# An antibody Fv against a YlxM family protein

The target was a YlxM family DNA-binding protein from an unclassified Spiroplasma, or possibly one domain of it. Its site combined a loop at the N-terminus with an adjoining helical face.

Target sequence: MKMWDLSKTNELNLLYDLYGKLLTPKQQKYFSLYLMENFSLQEIANELNVSRSAVHDAISKIINILNTYEEKMQLLAKDIRRKTLYAYYENETEANVEMLIAELRKID

Starting antibody, VH and VL: VH: QVQLQQSGAELARPGASVKLSCKATGYTFTKYAMQWVKQRPGQGMEWIGAIDPEDGETRYTQKFKGKATLTADKSSSTAFMQLRSLASEDSAVYYCARSAARTVPDTFAYWGQGTTLTVSS VL: QAVVTQESALTTSPGETVTLTCRSSTGAVSAIYGANWVQEKPDHLFTGLIGGANVRLPGVPARFSGSLIGDKAALTITGAQTEDEAIYFCALVHDQTLVFGGGTKLTVL

A model of the two together, with the target as the first chain:
């Protein structure tokens, strides 16, 4: 598979890779079960001995926190923009280096 | 020089099938996704789907699942779109459009000239 | 079902800066994926301008730029030229697919 995965789950994985260490250990535990172990909300509830509703609220809060970090820091957006520039210019036979550098400078 | 040469106009009856083609020249066919777009007067543009010519992976807008089938032939550097169970709403101009990159799917770098399909009884 | 909305028509003059917008019915345009922008000139001549993540495609004149303004995607033409008179479509990522806007007819007088 070579086409970019545009799913919401992939976006959350990318956000967690960037910002996950800023979450509390408890939040990391919830979210790793949710994303990495692919547990349902009920399975997480059983594992952690909490209600399914509590799991839902915790996951929703973590998603909001990750989105807030991205809103303020833009690490994912910038990384994707760099990768997109690499992809567009790597196959150009007459690539304009000045243009590529100018576009990269806009990111940083 | 990149060119996308689409097949000629088609006239079909309701219930029939048609297979439209898009021949690519001027670049390595398998390095870029090929996308398909439908344009009807007054209805705007609709994204139908895309195919990765290297491995045949496809994506479709839900409306076109079961209606359109995208394929690609590496040996002829040609992408195809088959439309089945034709109806009057399938009358449109259909475009192929190449992505700017293989690994970033959401661009329309180069366009074919369009193929007009008319479905009449 | 997502609906993507663009201004139906805008008028500008040579040398002016004009901004076209693109809004999704489902919420803010993704800051990560941005919007794709395509130019249509007479006789169905289509040209890509802006790709994913608001990146200008190689070879596209520098006067064209893609950005986000609030919840909308925007295409800005800095110093419009008479040859920029065209119809401009945006396309937004939606659930592994793309949804086009209705297009903006730009007149340059």
């Amino acid at each position: 598979m070579k086409m970019w995965d545009l799913s919401k789950t992939n976006e959350l994985n990318l956000l967690y890779d960037l910002y996950g260490k800023l979450l509390t250990p408890k939040q990391q535990k919830y979210f790793s079960l949710y994303l990495m172990e692919n547990f349902s909300l009920q399975e997480i509830a059983n594992e952690l001995n909490v209600s399914r509703s509590a799991v839902h609220d915790a996951i929703s809060k973590i998603i909001n926190i990750l989105n807030t970090y991205e809103e303020k820091m833009q690490l994912l957006a910038k990384d994707i923009r760099r990768k997109t520039l690499y992809a567009y210019y790597e196959n150009e036979t007459e690539a304009n280096v000045e243009m590529l550098i100018a576009e990269l400078r806009k990111i940083d | 020089q990149v060119q996308l040469q689409q097949s000629g106009a088609e006239l079909a009856r309701p219930g029939a099938s048609v297979k439209l083609s898009c021949k690519a020249t001027g670049y390595t066919f398998t390095k870029y996704a090929m996308q398909w777009v439908k344009q009807r007067p007054g209805q705007g543009m609709e994204w139908i789907g895309a195919i990765d010519p290297e491995d045949g992976e496809t994506r479709y807008t839900q409306k076109f699942k079961g209606k359109a089938t995208l394929t690609a032939d590496k040996s002829s550097s040609t992408a195809f779109m088959q439309l089945r169970s034709l109806a009057s709403e399938d009358s449109a101009v259909y475009y192929c459009a190449r992505s700017a990159a293989r690994t970033v799917p959401d661009t329309f770098a180069y366009w074919g000239q369009g193929t007009t399909l008319t479905v009449s009884s | 079902q997502a609906v993507v909305t663009q201004e139906s028509a805008l008028t500008t003059s040579p040398g002016e800066t004009v901004t076209l917008t693109c809004r999704s019915s489902t919420g803010a345009v993704s800051a990560i994926y941005g919007a794709n922008w395509v130019q249509e000139k007479p006789d169905h001549l289509f040209t890509g301008l802006i790709g994913g993540a608001n990146v200008r495609l190689p070879g596209v004149p520098a006067r064209f730029s893609g950005s986000l303004i609030g919840d909308k995607a925007a295409l800005t033409i800095t110093g419009a030229q008479t040859e920029d008179e065209a119809i401009y479509f945006c396309a937004l990522v939606h659930d592994q697919t793309l949804v086009f806007g209705g297009g903006t007819k730009l007149t340059v007088l």

Nothing was measured in a laboratory: every structure and outcome came from computational prediction. Numbering runs sequentially along each chain. Antibody residues are marked VH or VL, and unmarked residues belong to the target.

In the starting model, the loop presented Met3 to VH and Leu6 to VL, while Ile80, Arg81, Thr84 and Tyr88 lined the helical face. Each step was compared with the parent sequence, the best design up to that point, and its edits were kept only if it improved on that parent.

## The N-terminal loop and its surroundings

For VL glutamine 96 to asparagine, the first step, the model expected binding to rise. Both amides hydrogen-bonded to Asp5 and the Leu6 backbone, but neighbouring VL Asp95 now touched Ser7 and bonded to the Lys8 backbone. The shorter side chain probably let the two loops sit closer. The edit was carried forward.

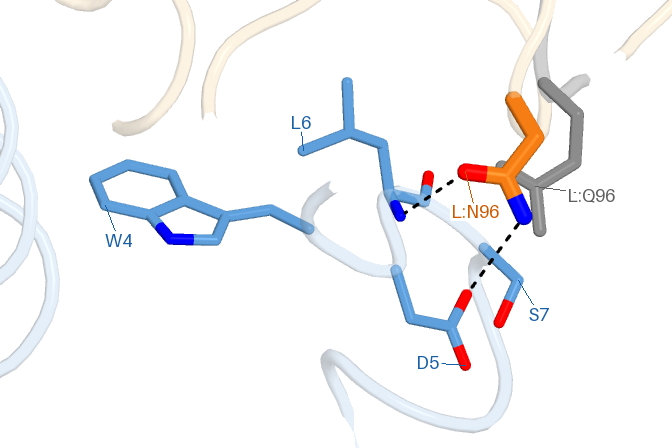
VL glutamine 96 to asparagine beside Trp4, Asp5, Leu6 and Ser7, with the old side chain gray, the new one orange and target residues blue. Only one of the repeated predictions is pictured each time, with dashes for its possible hydrogen bonds; some don't hold up in repeat predictions, and the text doesn't count them.

When it came to VH alanine 33 to isoleucine, alanine 100 to tyrosine and aspartate 106 to glutamate, predicted binding became much worse. VH Ile33 reached Trp4, and VH Tyr100 added hydrogen bonds to Glu92 and the Tyr88 backbone. However, VH Glu106 loosened its contact with Leu6, and Tyr88 lost both VH Ala101 and its bond to VL Gly52. Three larger side chains may have crowded an already close fit.

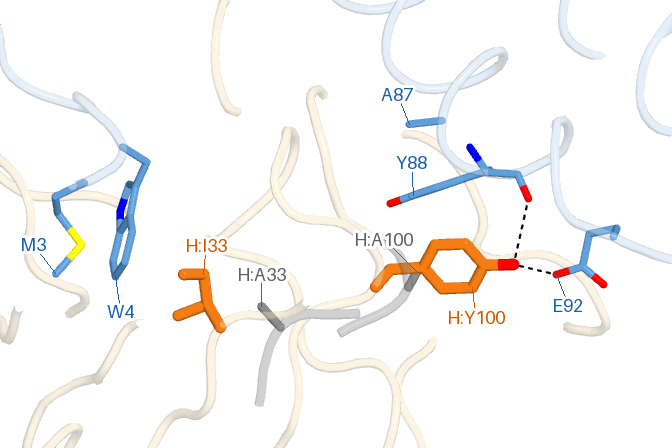
VH alanine 100 to tyrosine and alanine 33 to isoleucine, with Met3, Trp4, Tyr88 and Glu92.

When VH arginine 59 to asparagine was introduced, the modelled complex was far weaker. Arginine had lain against Met3 and hydrogen-bonded to the backbone of Met3 and Trp4, whereas asparagine only grazed Trp4. Contacts from VL Asp95 and VL Asn96 also fell away, suggesting that the long arginine and its guanidinium group held the target loop in place for both chains.

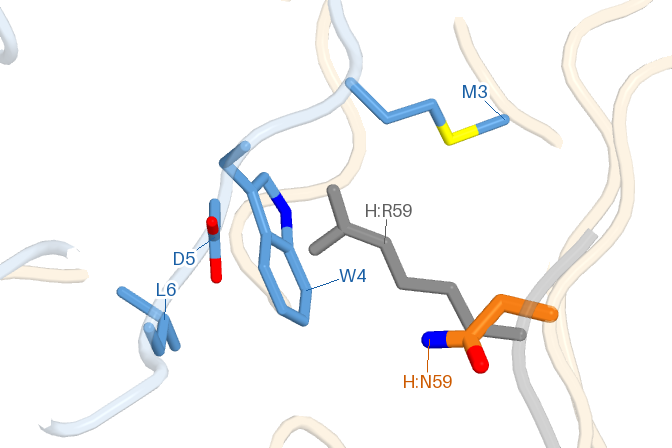
VH arginine 59 to asparagine, beside Met3, Trp4, Asp5 and Leu6.

Swapped into the parent sequence, VH glutamate 57 to aspartate and VL valine 93 to leucine impaired predicted binding. The shorter acid no longer reached Met3, while leucine met Leu6 as valine had. VL Asp95 lost its hold on Ser7 and Lys8. Either edit could have been responsible.

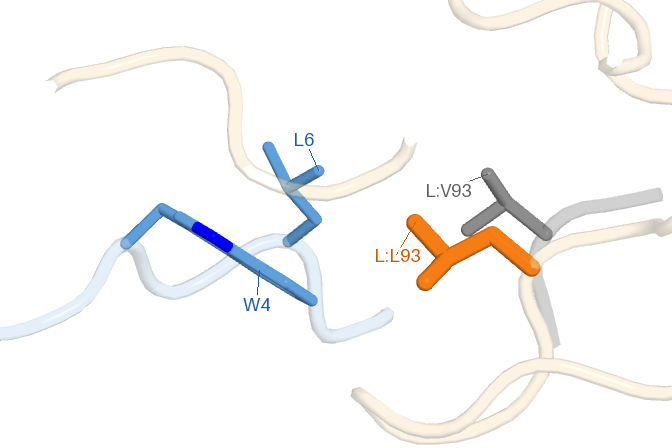
VL valine 93 to leucine, near Trp4 and Leu6.

For VH aspartate 52 to serine, with VL tyrosine 33 to serine and asparagine 96 to serine, the model expected binding to fall sharply. The small serines gave up packing on Met3 and Leu6 and the hydrogen bonds to Asp5 and Leu6. The antibody shifted on the target, plausibly because several supports for the loop had gone at once.

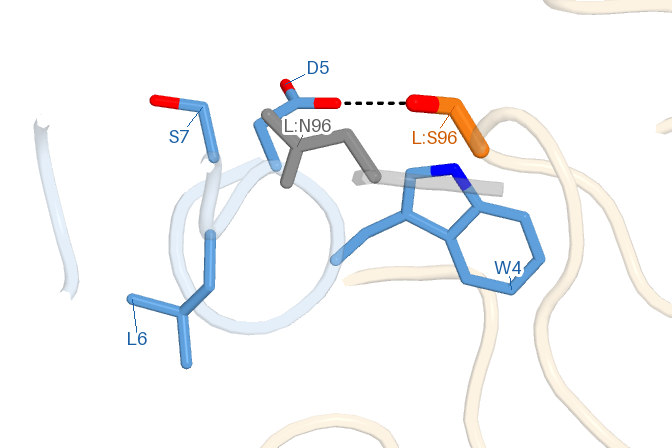
VL asparagine 96 to serine, beside Trp4, Asp5, Leu6 and Ser7.

## Between the loop and the helices

With VH glutamate 57 to leucine, VH valine 104 to leucine and VL glycine 51 to serine, predicted binding got much worse. VH Leu57 scarcely reached Met3, position 104 exchanged Trp4 for Lys83, and VL Ser51 brushed Thr84. VH Tyr32 gained hydrogen bonds, but VH Ala101 left Ala87 and Tyr88. The new polar contacts apparently did not make up for the lost packing.

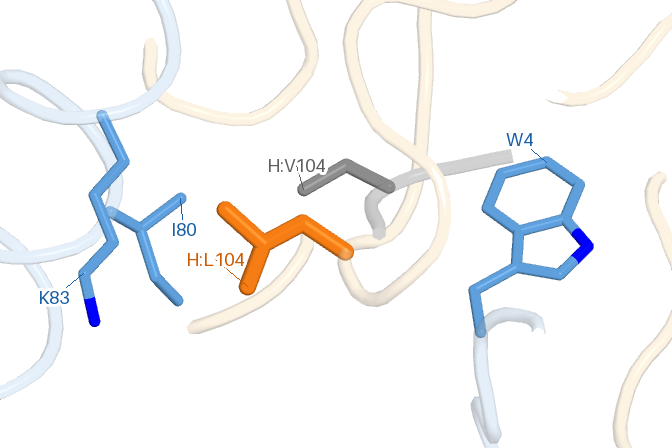
VH valine 104 to leucine near Trp4, Ile80 and Lys83, with the old antibody laid onto the new pose.

Once VH tyrosine 32 to glutamine and VL alanine 31 to methionine were introduced, the complex was predicted to be weaker. Glutamine lost the ring's light contact with Asn91, while methionine extended to Asn67, Glu70 and Glu71. That added surface was polar, perhaps a poor match for methionine, and hydrogen bonds to Tyr88 and Lys8 disappeared elsewhere.

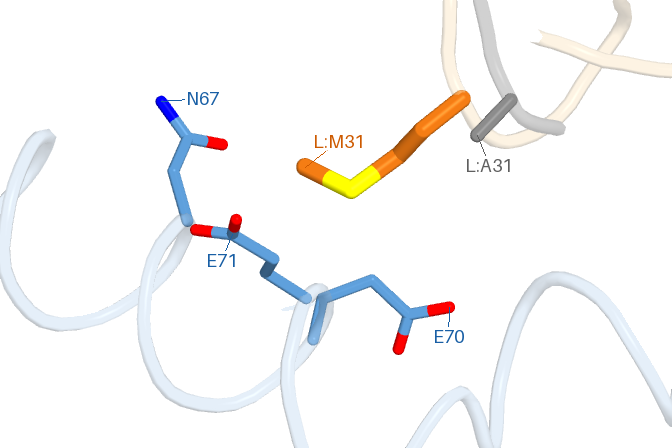
VL alanine 31 to methionine, with Asn67, Glu70 and Glu71.

Placed in the parent sequence, VH arginine 59 to serine, with VL glycine 51 to valine and aspartate 95 to tyrosine, severely impaired predicted binding. The model could not place the antibody with confidence, so no new contacts could be read. Two of the replaced residues had bonded to the target loop's backbone, a possible source of the loss.

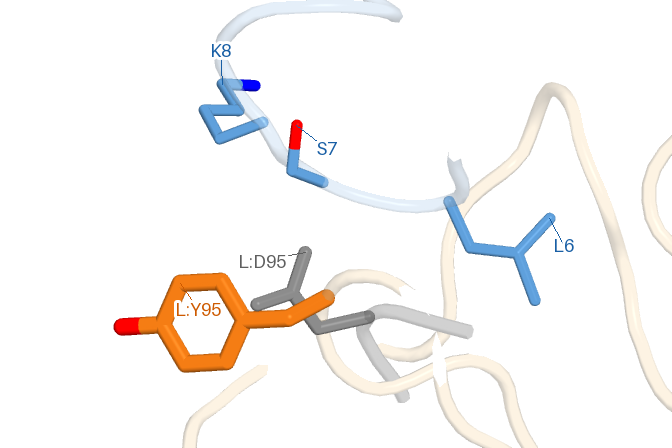
VL aspartate 95 to tyrosine, with Leu6, Ser7 and Lys8.

For VH arginine 59 to lysine with VL tyrosine 33 to histidine, the model expected a steep fall in binding, and again found no reliable arrangement. Lysine kept the charge but lacked arginine's flat array of hydrogen-bond donors, and histidine offered Leu6 a smaller, more polar ring. Either difference might have mattered.

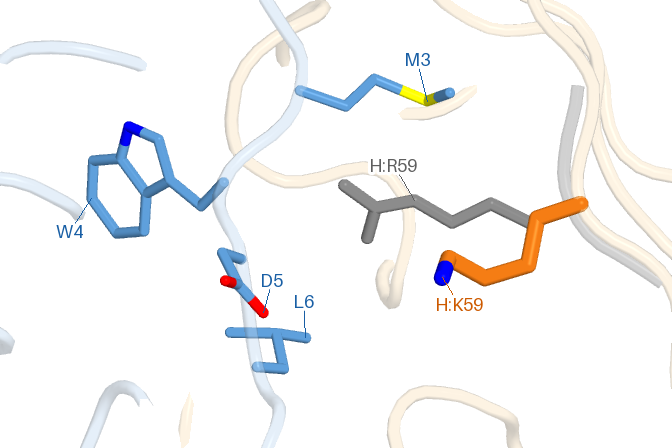
VH arginine 59 to lysine beside Met3, Trp4, Asp5 and Leu6, with the variant laid onto the earlier design's pose.

As for VH arginine 59 to methionine, VH aspartate 106 to isoleucine and VL asparagine 54 to tyrosine, predicted binding became far worse. VH Ile106 kept contact with Leu6, and VL Tyr54 packed on Arg81. Methionine, however, could not supply arginine's hydrogen bonds, and VH Ala101 came off the helix, both plausible contributors.

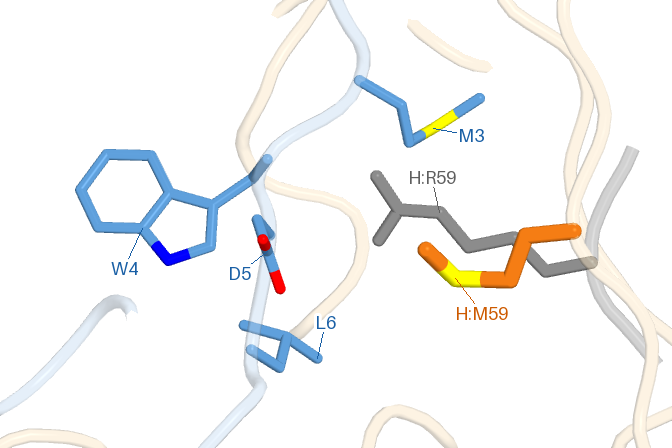
VH arginine 59 to methionine, beside Met3, Trp4, Asp5 and Leu6.

## CDR-H3 and the surface around Tyr88

When VH arginine 102 to lysine was introduced with VL arginine 56 to isoleucine and leucine 57 to isoleucine, the modelled complex was tighter. VH Lys102 kept the bond to the Met1 backbone, added packing on Met1 and Met3, and paired backbone to backbone with Trp4. VL Ile56 gave up a salt bridge to Glu103 but also removed a positive charge near Lys106, while VL Ile57 eased off Tyr88. VH Val104 gained Lys83 and Thr84, so better seating of CDR-H3 may have helped. No edit was tested alone, and all three were carried forward.

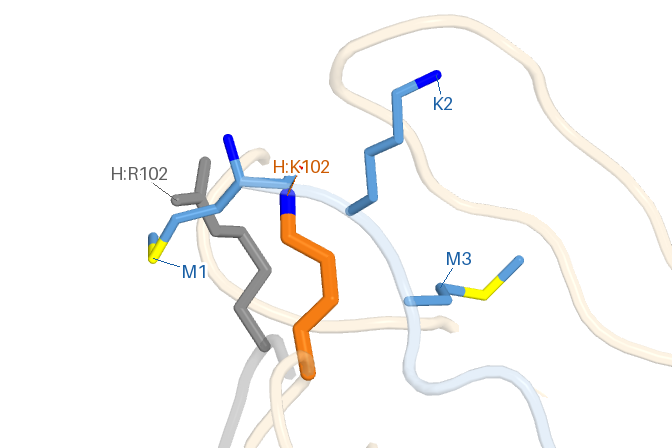
VH arginine 102 to lysine, beside Met1, Lys2 and Met3.

Swapped into the new parent sequence, VH threonine 103 to tryptophan and VL glycine 51 to isoleucine greatly impaired predicted binding. Threonine had touched Met1, and tryptophan also reached Leu6, Lys83 and Ala87, while isoleucine skimmed Thr84. Yet the pose moved, and VH Arg59 lost both bonds to the target backbone. The added bulk seemed to gain contacts at the expense of the existing fit.

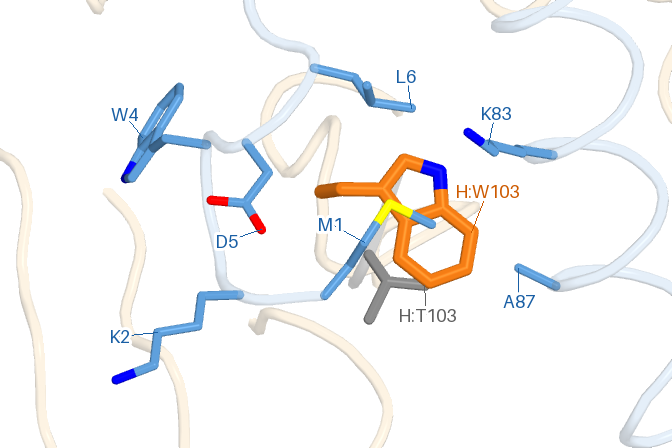
VH threonine 103 to tryptophan, among Met1, Trp4, Leu6, Lys83 and Ala87.

For VH tyrosine 32 to phenylalanine and threonine 107 to serine, the model expected binding to rise. Phenylalanine stayed against Asn91, so the hydroxyl appeared dispensable. Serine hydrogen-bonded to Tyr88, which threonine had only grazed, perhaps because losing a methyl group freed its hydroxyl to turn. VL Asn96 also gained a bond to the Ser7 backbone. The pair was carried forward, with their separate contributions unknown.

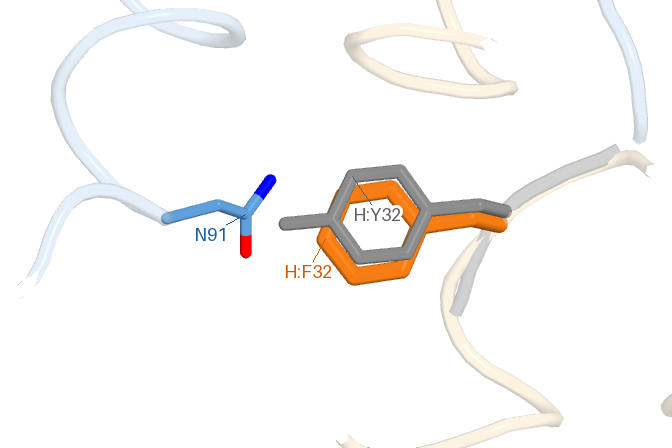
VH tyrosine 32 to phenylalanine, next to Asn91.

When it came to VL glycine 51 to leucine, predicted binding got far worse. Glycine had made little contact, and leucine packed on Thr84 and Tyr88, but VH Ala101 and VH Val104 lost contacts on the same helix. Serine, valine and isoleucine here had also accompanied large losses. This framework position probably had no room for a side chain.

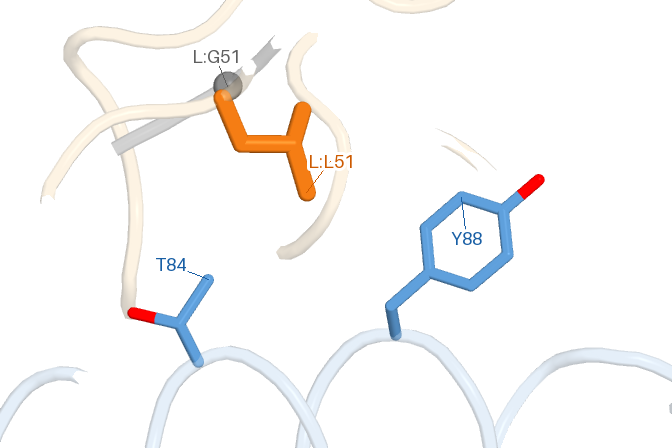
VL glycine 51 to leucine, against Thr84 and Tyr88.

## Around Met3, Leu6 and Asn91

When VH glutamate 54 to methionine and arginine 59 to methionine were introduced, the modelled complex was weaker. Position 54 lost a faint contact with Met1. VH Met59 packed on Trp4 without bonding to the backbone, and VH Pro105 left Leu6. Hydrophobic contact again seemed an incomplete substitute for arginine's hydrogen bonds.

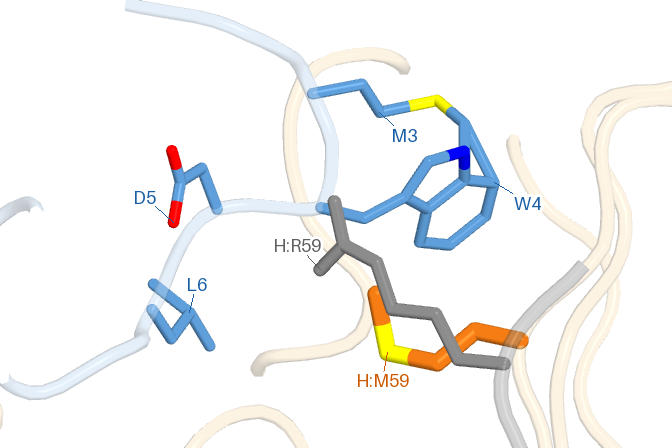
VH arginine 59 to methionine, with Met3, Trp4, Asp5 and Leu6.

Put into the parent sequence, VH threonine 103 to phenylalanine, proline 105 to leucine and serine 107 to tyrosine impaired predicted binding. Phenylalanine met Met3 instead of Met1. Proline had bridged Trp4, Leu6 and Ile80, but leucine kept only Leu6, and tyrosine traded the Tyr88 hydrogen bond for Leu6 packing. VH Lys102 lost its pairing with Trp4, suggesting a distorted CDR-H3.

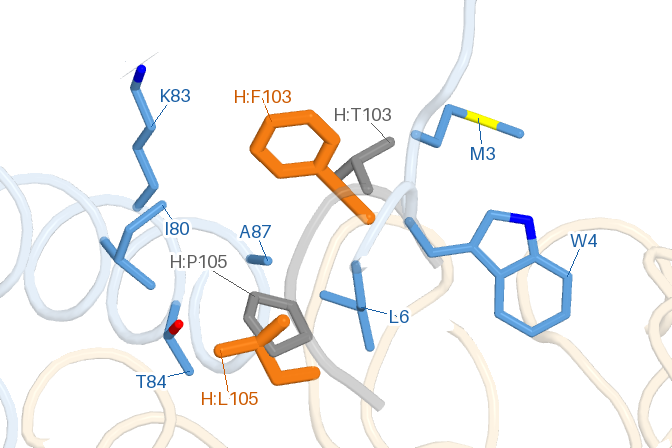
VH proline 105 to leucine and threonine 103 to phenylalanine, with Met3, Trp4, Leu6 and Ile80.

For VH phenylalanine 32 to tryptophan, the model expected binding to fall. Both rings lay on Asn91, and VH Asp106 gained contact with Tyr88. However, Met3 lost packing from VH Ala33 and VH Asp52, along with its bond to VH Arg59. The larger ring may have nudged VH away from the target loop.

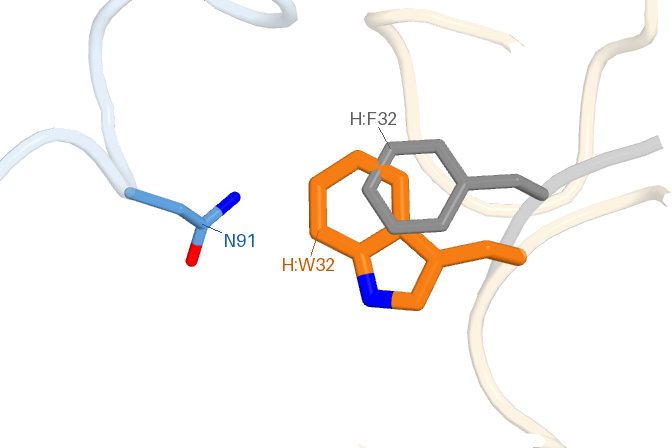
VH phenylalanine 32 to tryptophan, next to Asn91.

With VH proline 105 to tyrosine, VL isoleucine 32 to arginine and VL tyrosine 33 to threonine, predicted binding became much worse. VL Arg32 kept isoleucine's contacts and added a salt bridge to Glu11. But VH Tyr105 missed Trp4, VL Thr33 hardly reached Leu6, and several VH contacts with Met3 vanished. The loosened loop probably outweighed the new charge pair.

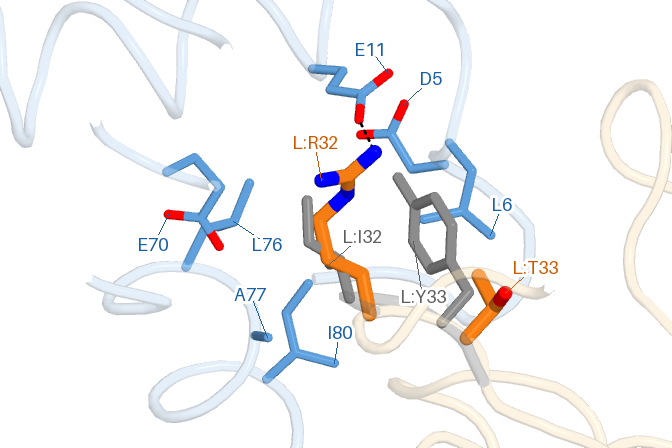
VL isoleucine 32 to arginine and tyrosine 33 to threonine, with Leu6, Glu11, Leu76, Ala77 and Ile80.

## What the target wanted from a binder

The best design came from step 13 and carried VH Phe32, Lys102 and Ser107 with VL Ile56, Ile57 and Asn96. It was predicted to bind far better than the starting antibody, with a confidently modelled interface.

Final sequence: VH: QVQLQQSGAELARPGASVKLSCKATGYTFTKFAMQWVKQRPGQGMEWIGAIDPEDGETRYTQKFKGKATLTADKSSSTAFMQLRSLASEDSAVYYCARSAAKTVPDSFAYWGQGTTLTVSS VL: QAVVTQESALTTSPGETVTLTCRSSTGAVSAIYGANWVQEKPDHLFTGLIGGANVIIPGVPARFSGSLIGDKAALTITGAQTEDEAIYFCALVHDNTLVFGGGTKLTVL

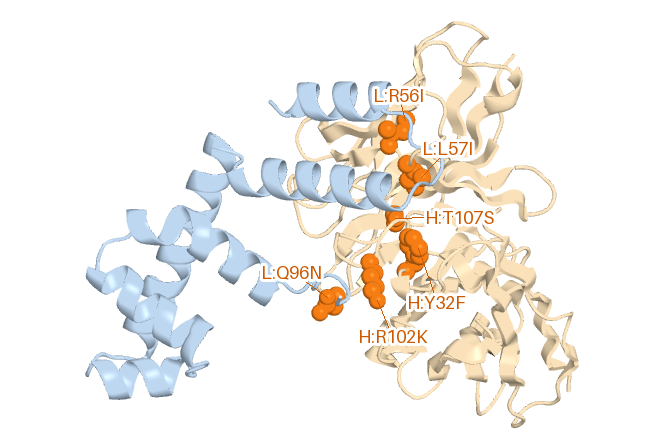
The whole final complex, with the target pale blue, the antibody pale orange and side chains that differ from the start as orange spheres.

At the N-terminal loop, the predictions favored hydrogen bonds to the backbone, from arginine at VH 59, a short amide at VL 96, VH Lys102 and VL Asp95. They kept Met3 enclosed by VH Ala33, Asp52 and Glu57, and Leu6 covered by VL Tyr33, VL Val93 and VH Pro105.

On the helical face, they favored compact residues: glycine at VL 51, alanines at VH 100 and 101, valines at VH 104 and VL 55, and a small hydroxyl at VH 107 for Tyr88. VL Ile32 covered the patch around Ile80, and a single aromatic ring at VH 32 suited Asn91. Several of these preferences rested on grouped edits or on contacts alone.

The clearest things to avoid were replacing VH Arg59, adding a side chain at VL 51 and enlarging VH 32 to tryptophan. Extra bulk in CDR-H3 also accompanied predicted losses, and new contacts were a poor trade when they loosened the hold on the loop or the helix.